# Fitting a nanobody to Fowlpox virus FPV248

How does one binder satisfy both a charged helix and an oily patch beside a strand? This site on the uncharacterized Fowlpox virus protein FPV248 poses that problem: its charges need partners when they lose water, while its nonpolar side chains need a close fit. All structures and binding outcomes here are computed, not measured.

Target: MEIKVESINNNFCKLSYEDIEIIMMKENEYINATRLCSSRGRDILDWMSKESSVELINELDRINRSCNDYYDYRGIVLNVVSDSETSELYVHRDLILHISHWISPLFSLKVVKFINSYIQDSYQLEYELIHKKSLMDQLKEIILLNDDNNM

Starting nanobody: QVQLVETGGGLVQPGGSLRLSCTASGFTFSYYTMNWVRQAPGKGLEWLSLISYDGSYTSYADSVKGRFTISRDNAKNTLYLQMNSLQPDDTAVYFCARLLYYIFFYPLEYLDHWGQGTQVTVSS

The predicted pose of the binder on its target:
């Protein structure tokens, strides 16, 4: 199964894999956790009320505050006001597996397969670009050598 | 069981100062953003201030900026509110409250546990 990526507008996109749909902010890659949970009959607020979840959010917050390229950092959980499809709570992507496992072990397995498929597609595209560039570099060298020999 | 107990309220003259304390128990205090809220006689709840779980971020309502200072001591499980330049319209019951979620905006909706409150009265 391939991952489908659809732009919703300039700020949001939708990632689809099998029966999973993930709405993501393009700017920071934060994930709509409200919809992730509600699509599975769960409430993100229940997950956020657990002390183990609060501890995890706080630790991730400390990590991200120390990062040099977090100049637009506004916290680990964002309350987004926009169109009905793209509104509500967004979370840092590192929380997705924790939330998914809390929803169910089966759902977390599907999310892991989705993440692995995304990584594999990214590596394949990189490999093809490197290979194509190498062929173009070889062709340019052959052309230059022929021009020099004709002189 | 989550418990929050405010102390330090009382009667003070206009221009005076008070320091409120809130002692927390029954939860890991250092995990939670804490808030001060007040309710004047016959009025609704007014959010005043918050301080993040580690003390690194504070925010204040415009009505108290520059006069009130929130602080916390995580080793003592205690939240503080230093109130300076008090005026009669600061008369209220003052509550400390725990924020349910890591959301620094719209705090009244997400305050899940409240103390009983402490009375502050400012009169000449």
């Amino acid at each position: 199964m391939e991952i489908k990526v659809e732009s919703i507008n300039n700020n949001f996109c939708k990632l689809s894999y099998e029966d999973i749909e993930i709405i993501m902010m393009k700017e920071n890659e934060y994930i709509n956790a409200t919809r992730l949970c509600s699509s599975r009959g769960r409430d993100i607020l229940d997950w956020m009320s657990k002390e183990s979840s609060v501890e995890l959010i706080n630790e991730l917050d400390r990590i991200n505050r120390s990062c040099n390229d977090y100049y637009d950092y506004r916290g680990i959980v964002l309350n987004v006001v926009s169109d009905s499809e793209t509104s509500e709570l967004y979370v840092h992507r590192d929380l997705i597996l924790h939330i998914s496992h809390w929803i169910s072990p089966l759902f977390s397995l599907k999310v892991v397969k989705f993440i692995n498929s995304y990584i594999q597609d990214s590596y394949q595209l990189e490999y093809e670009l490197i290979h194509k560039k190498s062929l173009m570099d070889q062709l340019k060298e052959i052309i230059l050598l022929n021009d020099d020999n004709n002189m | 069981q989550v418990q929050l107990v405010e102390t330090g309220g009382g009667l003070v003259q206009p221009g005076g100062s008070l320091r409120l304390s809130c002692t927390a128990s029954g939860f890991t205090f250092s995990y939670y953003t804490m808030n001060w809220v007040r309710q004047a006689p016959g009025k609704g709840l007014e959010w005043l201030s918050l301080i993040s779980y580690d003390g690194s971020y504070t925010s204040y309502a415009d009505s108290v900026k520059g006069r009130f200072t929130i602080s916390r001591d995580n080793a003592k499980n205690t939240l503080y509110l230093q109130m300076n330049s008090l005026q009669p319209d600061d008369t209220a019951v003052y509550f400390c409250a725990r924020l349910l979620y890591y959301i620094f905006f719209y705090p009244l909706e997400y305050l899940d546990h409240w103390g009983q409150g402490t009375q502050v009265t400012v009169s000449s």

Numbering is sequential along each chain, not by an antibody scheme. Initially, the binder's CDR1 loop meets target Glu51 and Asn58, CDR2 meets target Asp61 and Arg65, and CDR3 reaches target Leu45 and Met48. Each design is compared with its parent, the best design so far.

## Y101G

After the Y101G mutation, does binding go down? No, it is predicted to rise, and this design becomes the parent. In CDR3, Tyr101 rests against target Leu45 and Met48, whereas glycine only grazes Met48. Lost contact hardly explains a gain, but removing the ring may let the loop settle more comfortably.

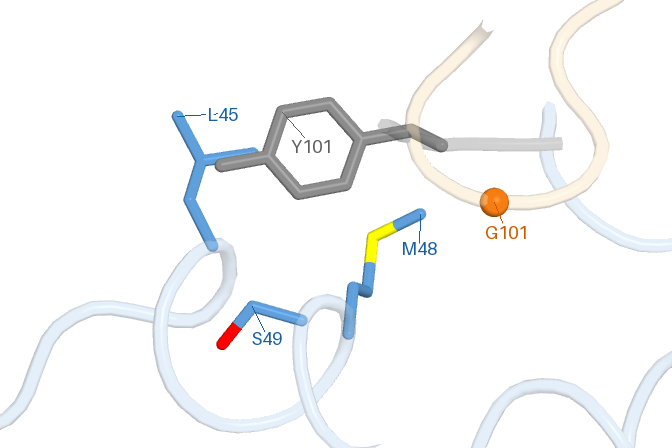
Y101G, with the old side chain in gray, the new residue in orange, and target Leu45, Met48 and Ser49 in blue. These views use one predicted model apiece and draw its polar contacts as dashes; only those that persist from model to model count as bonds in the text.

## F104M

Is F104M worth making? Probably not; binding is predicted to fall, so the parent stays. In CDR3, Phe104 has no steady target contact here, while methionine reaches target Arg74 and Gly75. Binder Tyr110 gains a hydrogen bond to target Asn79, but binder Tyr53 stops packing against target Asp61. New contacts need not add up to a better interface.

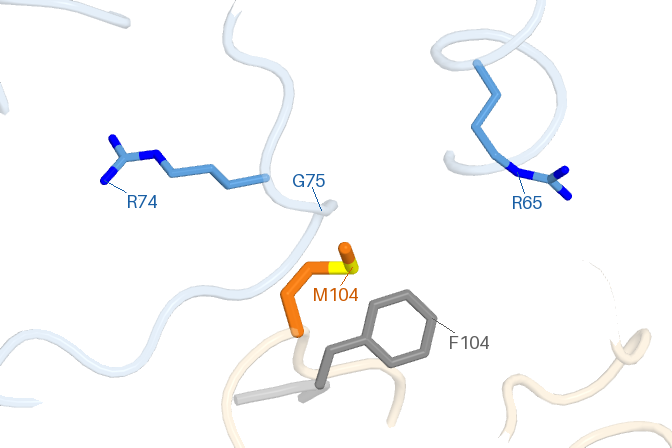
F104M beside target Arg65, Arg74 and Gly75.

## Y31S/Y110D

If we introduce Y31S/Y110D, should we expect improvement? No, expect a steep decline, and both tyrosines stay. CDR1's Tyr31 lies against target Glu51 and Glu55, and CDR3's Tyr110 covers target Leu45, Asn79 and Leu89. The mutant cannot be placed reliably on the target. Small polar replacements probably surrender useful packing, though we cannot tell which matters more.

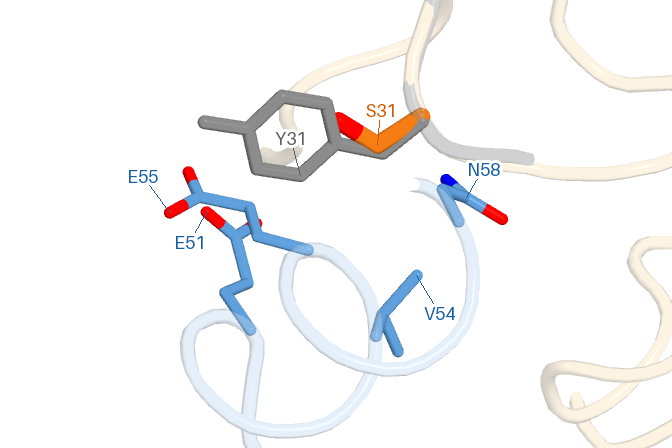
Y31S beside target Glu51, Val54, Glu55 and Asn58.

## F105N/Y106G

Does binding drop with F105N/Y106G? No, it is predicted to go up, and both CDR3 mutations are kept. Binder Phe105 leans on target Arg74; Asn105 instead makes backbone-mediated hydrogen bonds with target Asn79, which also gains a bond from binder Tyr110. Binder residue 106 only brushes Asn79 either way. Shedding two rings may ease the approach to the strand, but neither mutation is isolated.

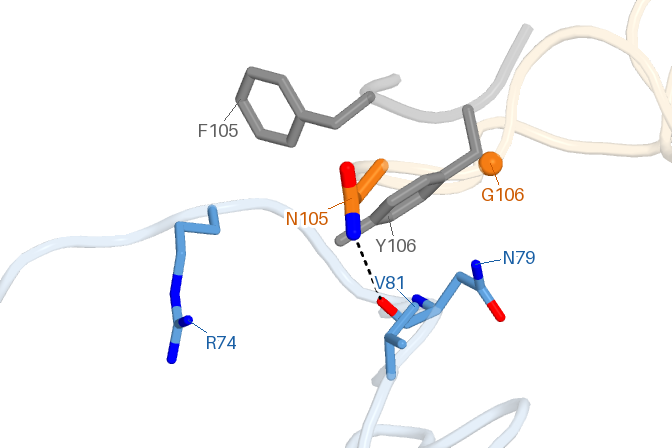
F105N/Y106G beside target Arg74, Asn79 and Val81.

## S52N

Is S52N worthwhile? Probably, yes: a gain in binding is predicted, and it carries forward. In CDR2, Ser52 makes no lasting target contact, while the longer asparagine just reaches target Asp61 and Arg65. An amide could suit both charges, though such faint contact is thin evidence. Binder Ile103 meanwhile loses its packing against target Leu89.

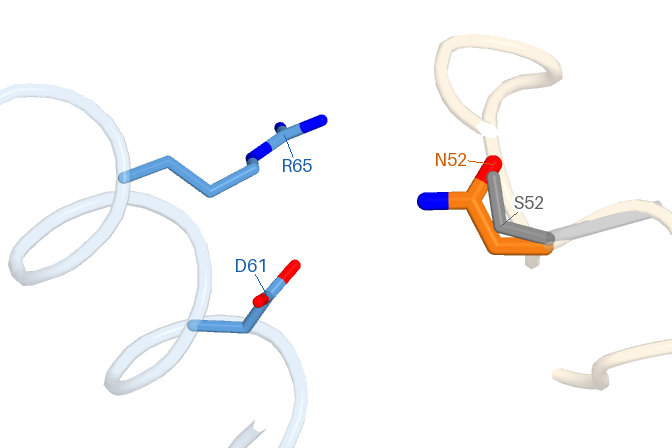
S52N beside target Asp61 and Arg65.

## L100I/F104M

Should L100I/F104M improve the binder? No, expect a decline; the parent stands. Binder Leu100 spans target Leu45, Met48 and Ser49, but isoleucine, which branches nearer the backbone, keeps only Met48. Binder Phe104 by now packs against target Arg74 and Leu78 and pairs its backbone with Val77 and Asn79, whereas methionine merely skims the surface. CDR2 also loses its bonds to target Arg65.

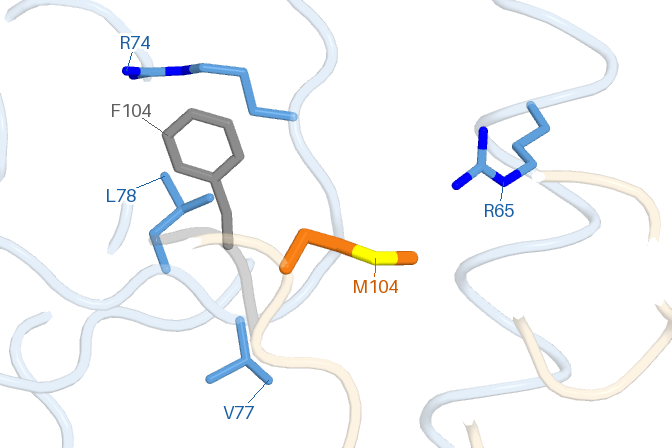
F104M beside target Arg65, Arg74, Val77 and Leu78.

## F104M with Leu100 retained

With F104M alone on this parent, does binding go down? Yes, a large drop is predicted, so phenylalanine stays. Methionine keeps contact with target Arg74 but gives up Leu78 and the backbone pairing, and binder Asn105 loses its backbone bond to target Asn79. The flexible, unbranched side chain may support this loop shape poorly.

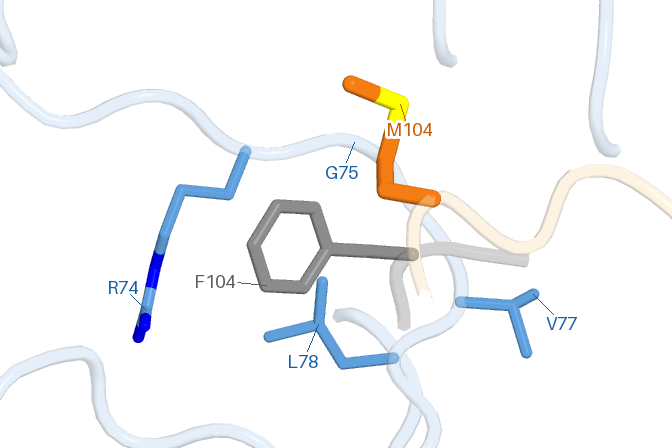
F104M beside target Arg74, Gly75, Val77 and Leu78.

## Y53E

Would Y53E pay off? Probably not; weaker binding is predicted, and it is set aside. CDR2's Tyr53 lies across target Asn58, Asp61 and Arg62, hydrogen bonding to Asp61, Arg65 and the Asn58 backbone. Glutamate retains packing with Asn58 but puts a negative charge near Asp61, which likely repels it. Binder Asp54 and Ser56 also let go of target Arg65.

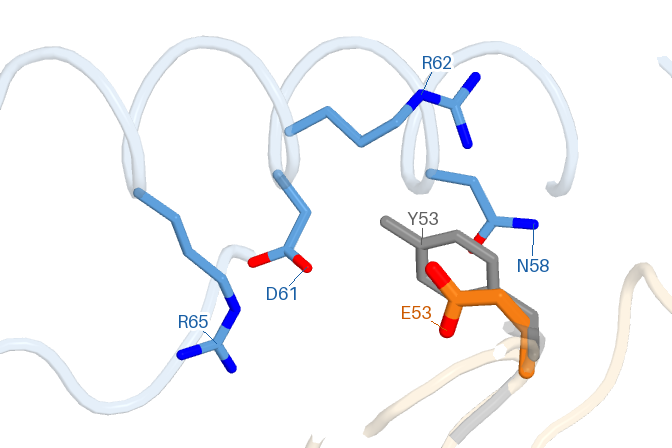
Y53E beside target Asn58, Asp61, Arg62 and Arg65.

## E109S

If we introduce E109S, should binding improve? No, expect no meaningful change, and the parent remains. Neither glutamate nor serine at this CDR3 position holds a steady target contact, so removing the charge plausibly alters little at the interface.

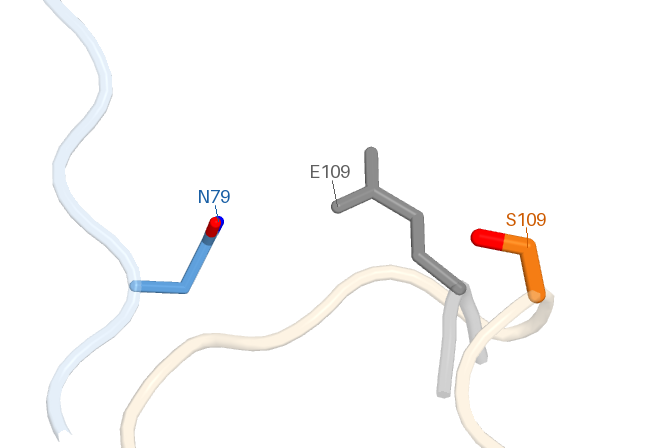
E109S with target Asn79.

## F104L

Does F104L weaken binding? No, it is predicted to stay about level, and the parent is unchanged. Leucine trades binder Phe104's contacts, backbone pairing included, for packing against target Tyr73. Binder Tyr57 also reaches Tyr73, and binder Tyr102 engages target Ile57 and Asp61. This rearrangement may compensate, so lost pairing alone cannot explain methionine's results.

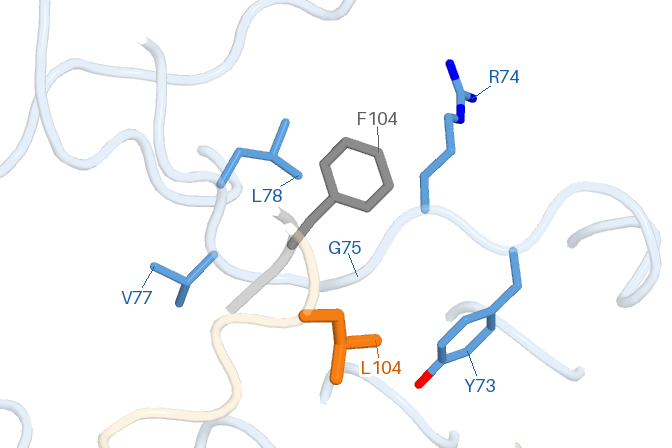
F104L beside target Tyr73, Arg74, Val77 and Leu78.

## E109L

What about E109L: is it worth it? Probably not; binding is predicted to fall, so binder Glu109 stays. Glutamate has no steady partner, and leucine scarcely reaches target Asn79. Nearby, binder Tyr102 and Ile103 switch partners. The contacts give no clear cause, though a largely unpartnered oily side chain may disturb the loop.

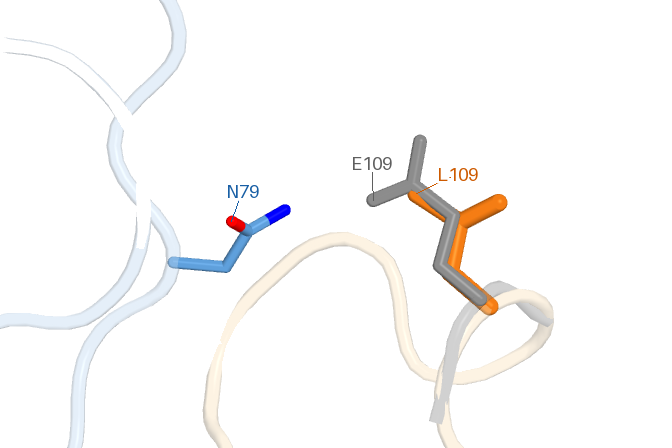
E109L with target Asn79.

## Y102N/G106D

Should we expect a gain from Y102N/G106D? No, expect much the same binding, and neither mutation is kept here. Binder Tyr102 sits against target Gly75; asparagine instead contacts target Ile57, hydrogen bonds to Tyr73 and pairs backbones with Val77. Binder residue 106 still only grazes target Asn79. Binder Ile103 and Phe104 lose contacts with Asn79, perhaps cancelling the gains.

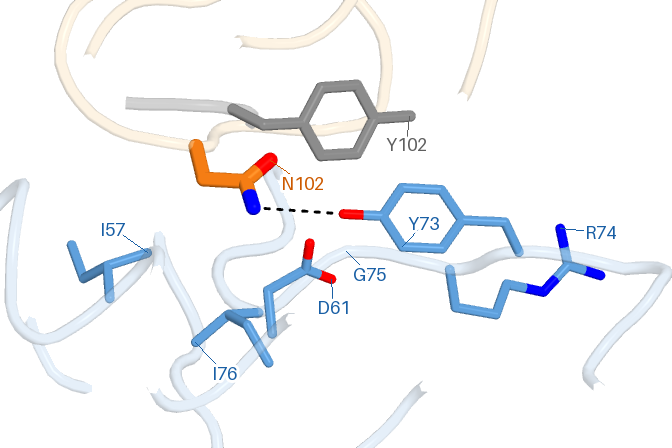
Y102N beside target Ile57, Asp61, Tyr73 and Gly75.

## G106S

After G106S, does binding go down? No, it is predicted to rise, giving a new parent. Binder Gly106 brushes target Asn79, and serine has no steady target contact, so contacts do not explain this. Serine permits fewer backbone shapes than glycine and might steady the loop.

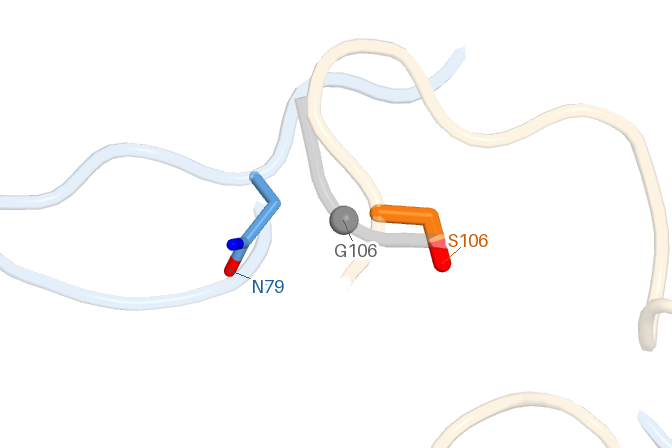
G106S with target Asn79.

## Y102N/F104D

Is Y102N/F104D worth a try? Probably, yes. Stronger binding is predicted, and both mutations carry forward. Binder residue 102 leaves target Gly75 to hydrogen bond with Asn58. Binder Asp104 gives up phenylalanine's contact with target Arg74, but keeps Leu78 and the Val77 pairing and bonds to the Asn79 backbone. Binder Ile103 regains target Leu89, while binder Asn105 loses its bonds to Asn79. The smaller polar pair may fit better between helix and strand, but neither can be credited alone.

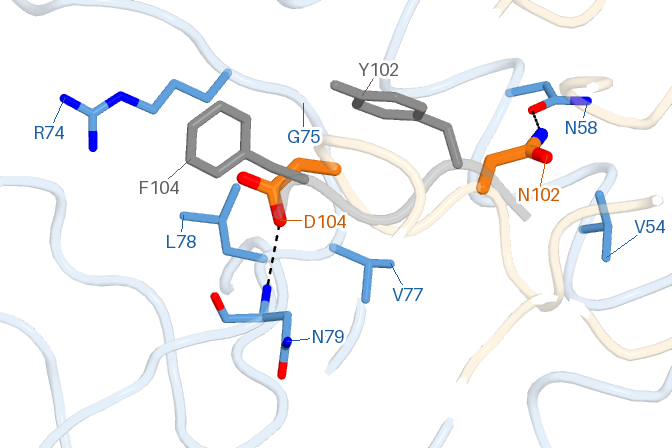
Y102N/F104D beside target Asn58, Gly75, Val77, Leu78 and Asn79.

## I103F

Would introducing I103F improve the binder? No, expect a large decline, and isoleucine stays. Binder Ile103 nestles among target Met48, Val77, Asn79 and Leu89. Phenylalanine keeps these and adds Leu78, yet binder Tyr53, Asp54 and Ser56 all lose their bonds to target Arg65, with Asp54 turning to target Arg62. The bulkier ring may shift the whole nanobody.

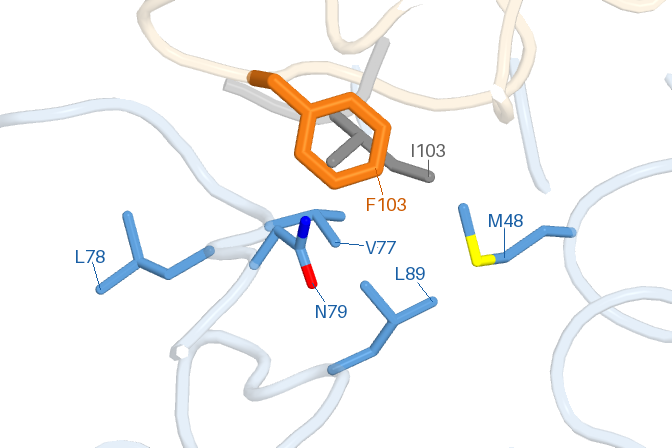
I103F among target Met48, Val77, Leu78, Asn79 and Leu89.

## D104I

Does binding fall after D104I? No, it is predicted to hold roughly level, and the parent keeps aspartate. Both residues contact target Leu78 and bond to the backbones of Val77 and Asn79; isoleucine also meets Tyr73 and Gly75. A negative charge therefore seems unnecessary at this position.

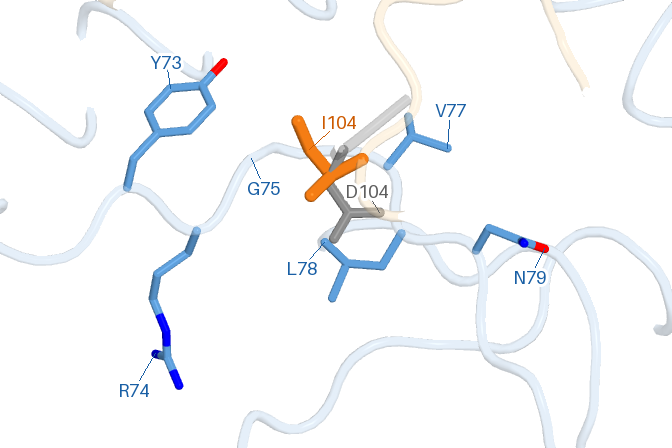
D104I beside target Tyr73, Gly75, Val77, Leu78 and Asn79.

## N102T/D104Y

Is there a case for N102T/D104Y? Probably not; binding is predicted to decrease, so the parent holds. Threonine preserves asparagine's hydrogen bond to target Asn58. Binder Tyr104 abandons aspartate's strand contacts for target Asp61 and Gly75, while CDR1 loses contacts with target Glu51 and binder Tyr53 its bond to target Arg65. The ring is a plausible cause, but is not tested alone.

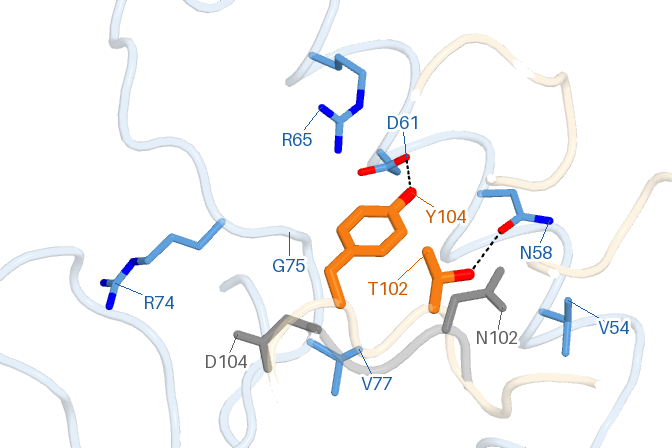
N102T/D104Y beside target Asn58, Asp61, Gly75 and Val77.

## Y110F

If we make Y110F, should we expect improvement? No, expect little difference, and tyrosine is retained. Either ring covers target Leu45, Asn79 and Leu89. Some CDR3 hydrogen bonds rearrange, but the hydroxyl appears dispensable.

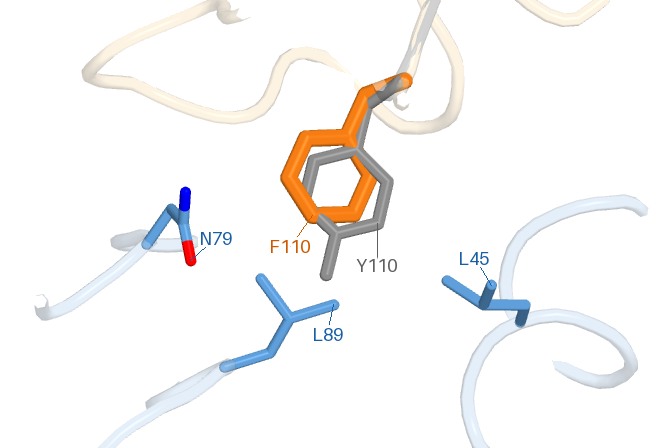
Y110F beside target Leu45, Asn79 and Leu89.

## What the predictions favor

The best design of the series carries S52N/Y101G/Y102N/F104D/F105N/Y106S. It is predicted to bind far better than the start, with a confidently modelled interface.

Its sequence: QVQLVETGGGLVQPGGSLRLSCTASGFTFSYYTMNWVRQAPGKGLEWLSLINYDGSYTSYADSVKGRFTISRDNAKNTLYLQMNSLQPDDTAVYFCARLLGNIDNSPLEYLDHWGQGTQVTVSS

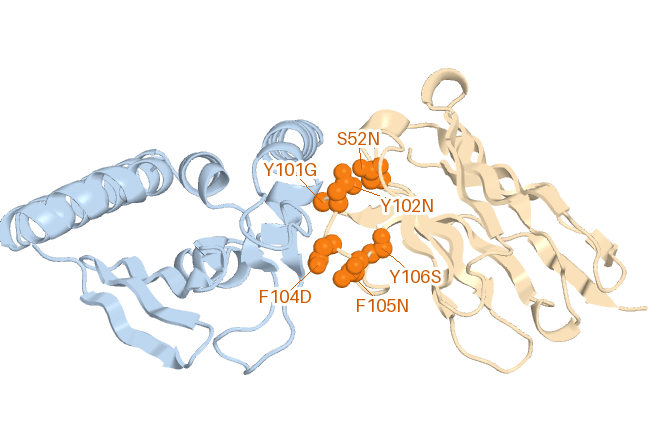
The final complex, with the target pale blue, the binder pale orange and side chains that differ from the start as orange spheres.

Along the target's charged helix, the predictions favor aromatic rings supported by polar partners. Binder Thr28, Tyr31 and Tyr32 gather around target Glu51, while binder Tyr53, Asp54 and Ser56 hold target Arg65, with asparagine preferred to serine at binder position 52. Designs that shed those bonds to Arg65 consistently fare worse.

On the oily patch, they favor aliphatic side chains at binder Leu100 and Ile103, and tyrosine or phenylalanine at 110. At 104, aspartate and isoleucine serve about equally, both pairing with the target's strand. Around these anchors, they favor small or polar binder residues: Gly101, Ser106 and, as parts of paired mutations, Asn102 and Asn105.

In the binder, the predictions argue against glutamate at 53, phenylalanine at 103, methionine at 104, leucine at 109, the Thr102 and Tyr104 combination, and stripping the rings from 31 and 110 together. They tend to reward a CDR3 that fits without pulling CDR2 off the helix.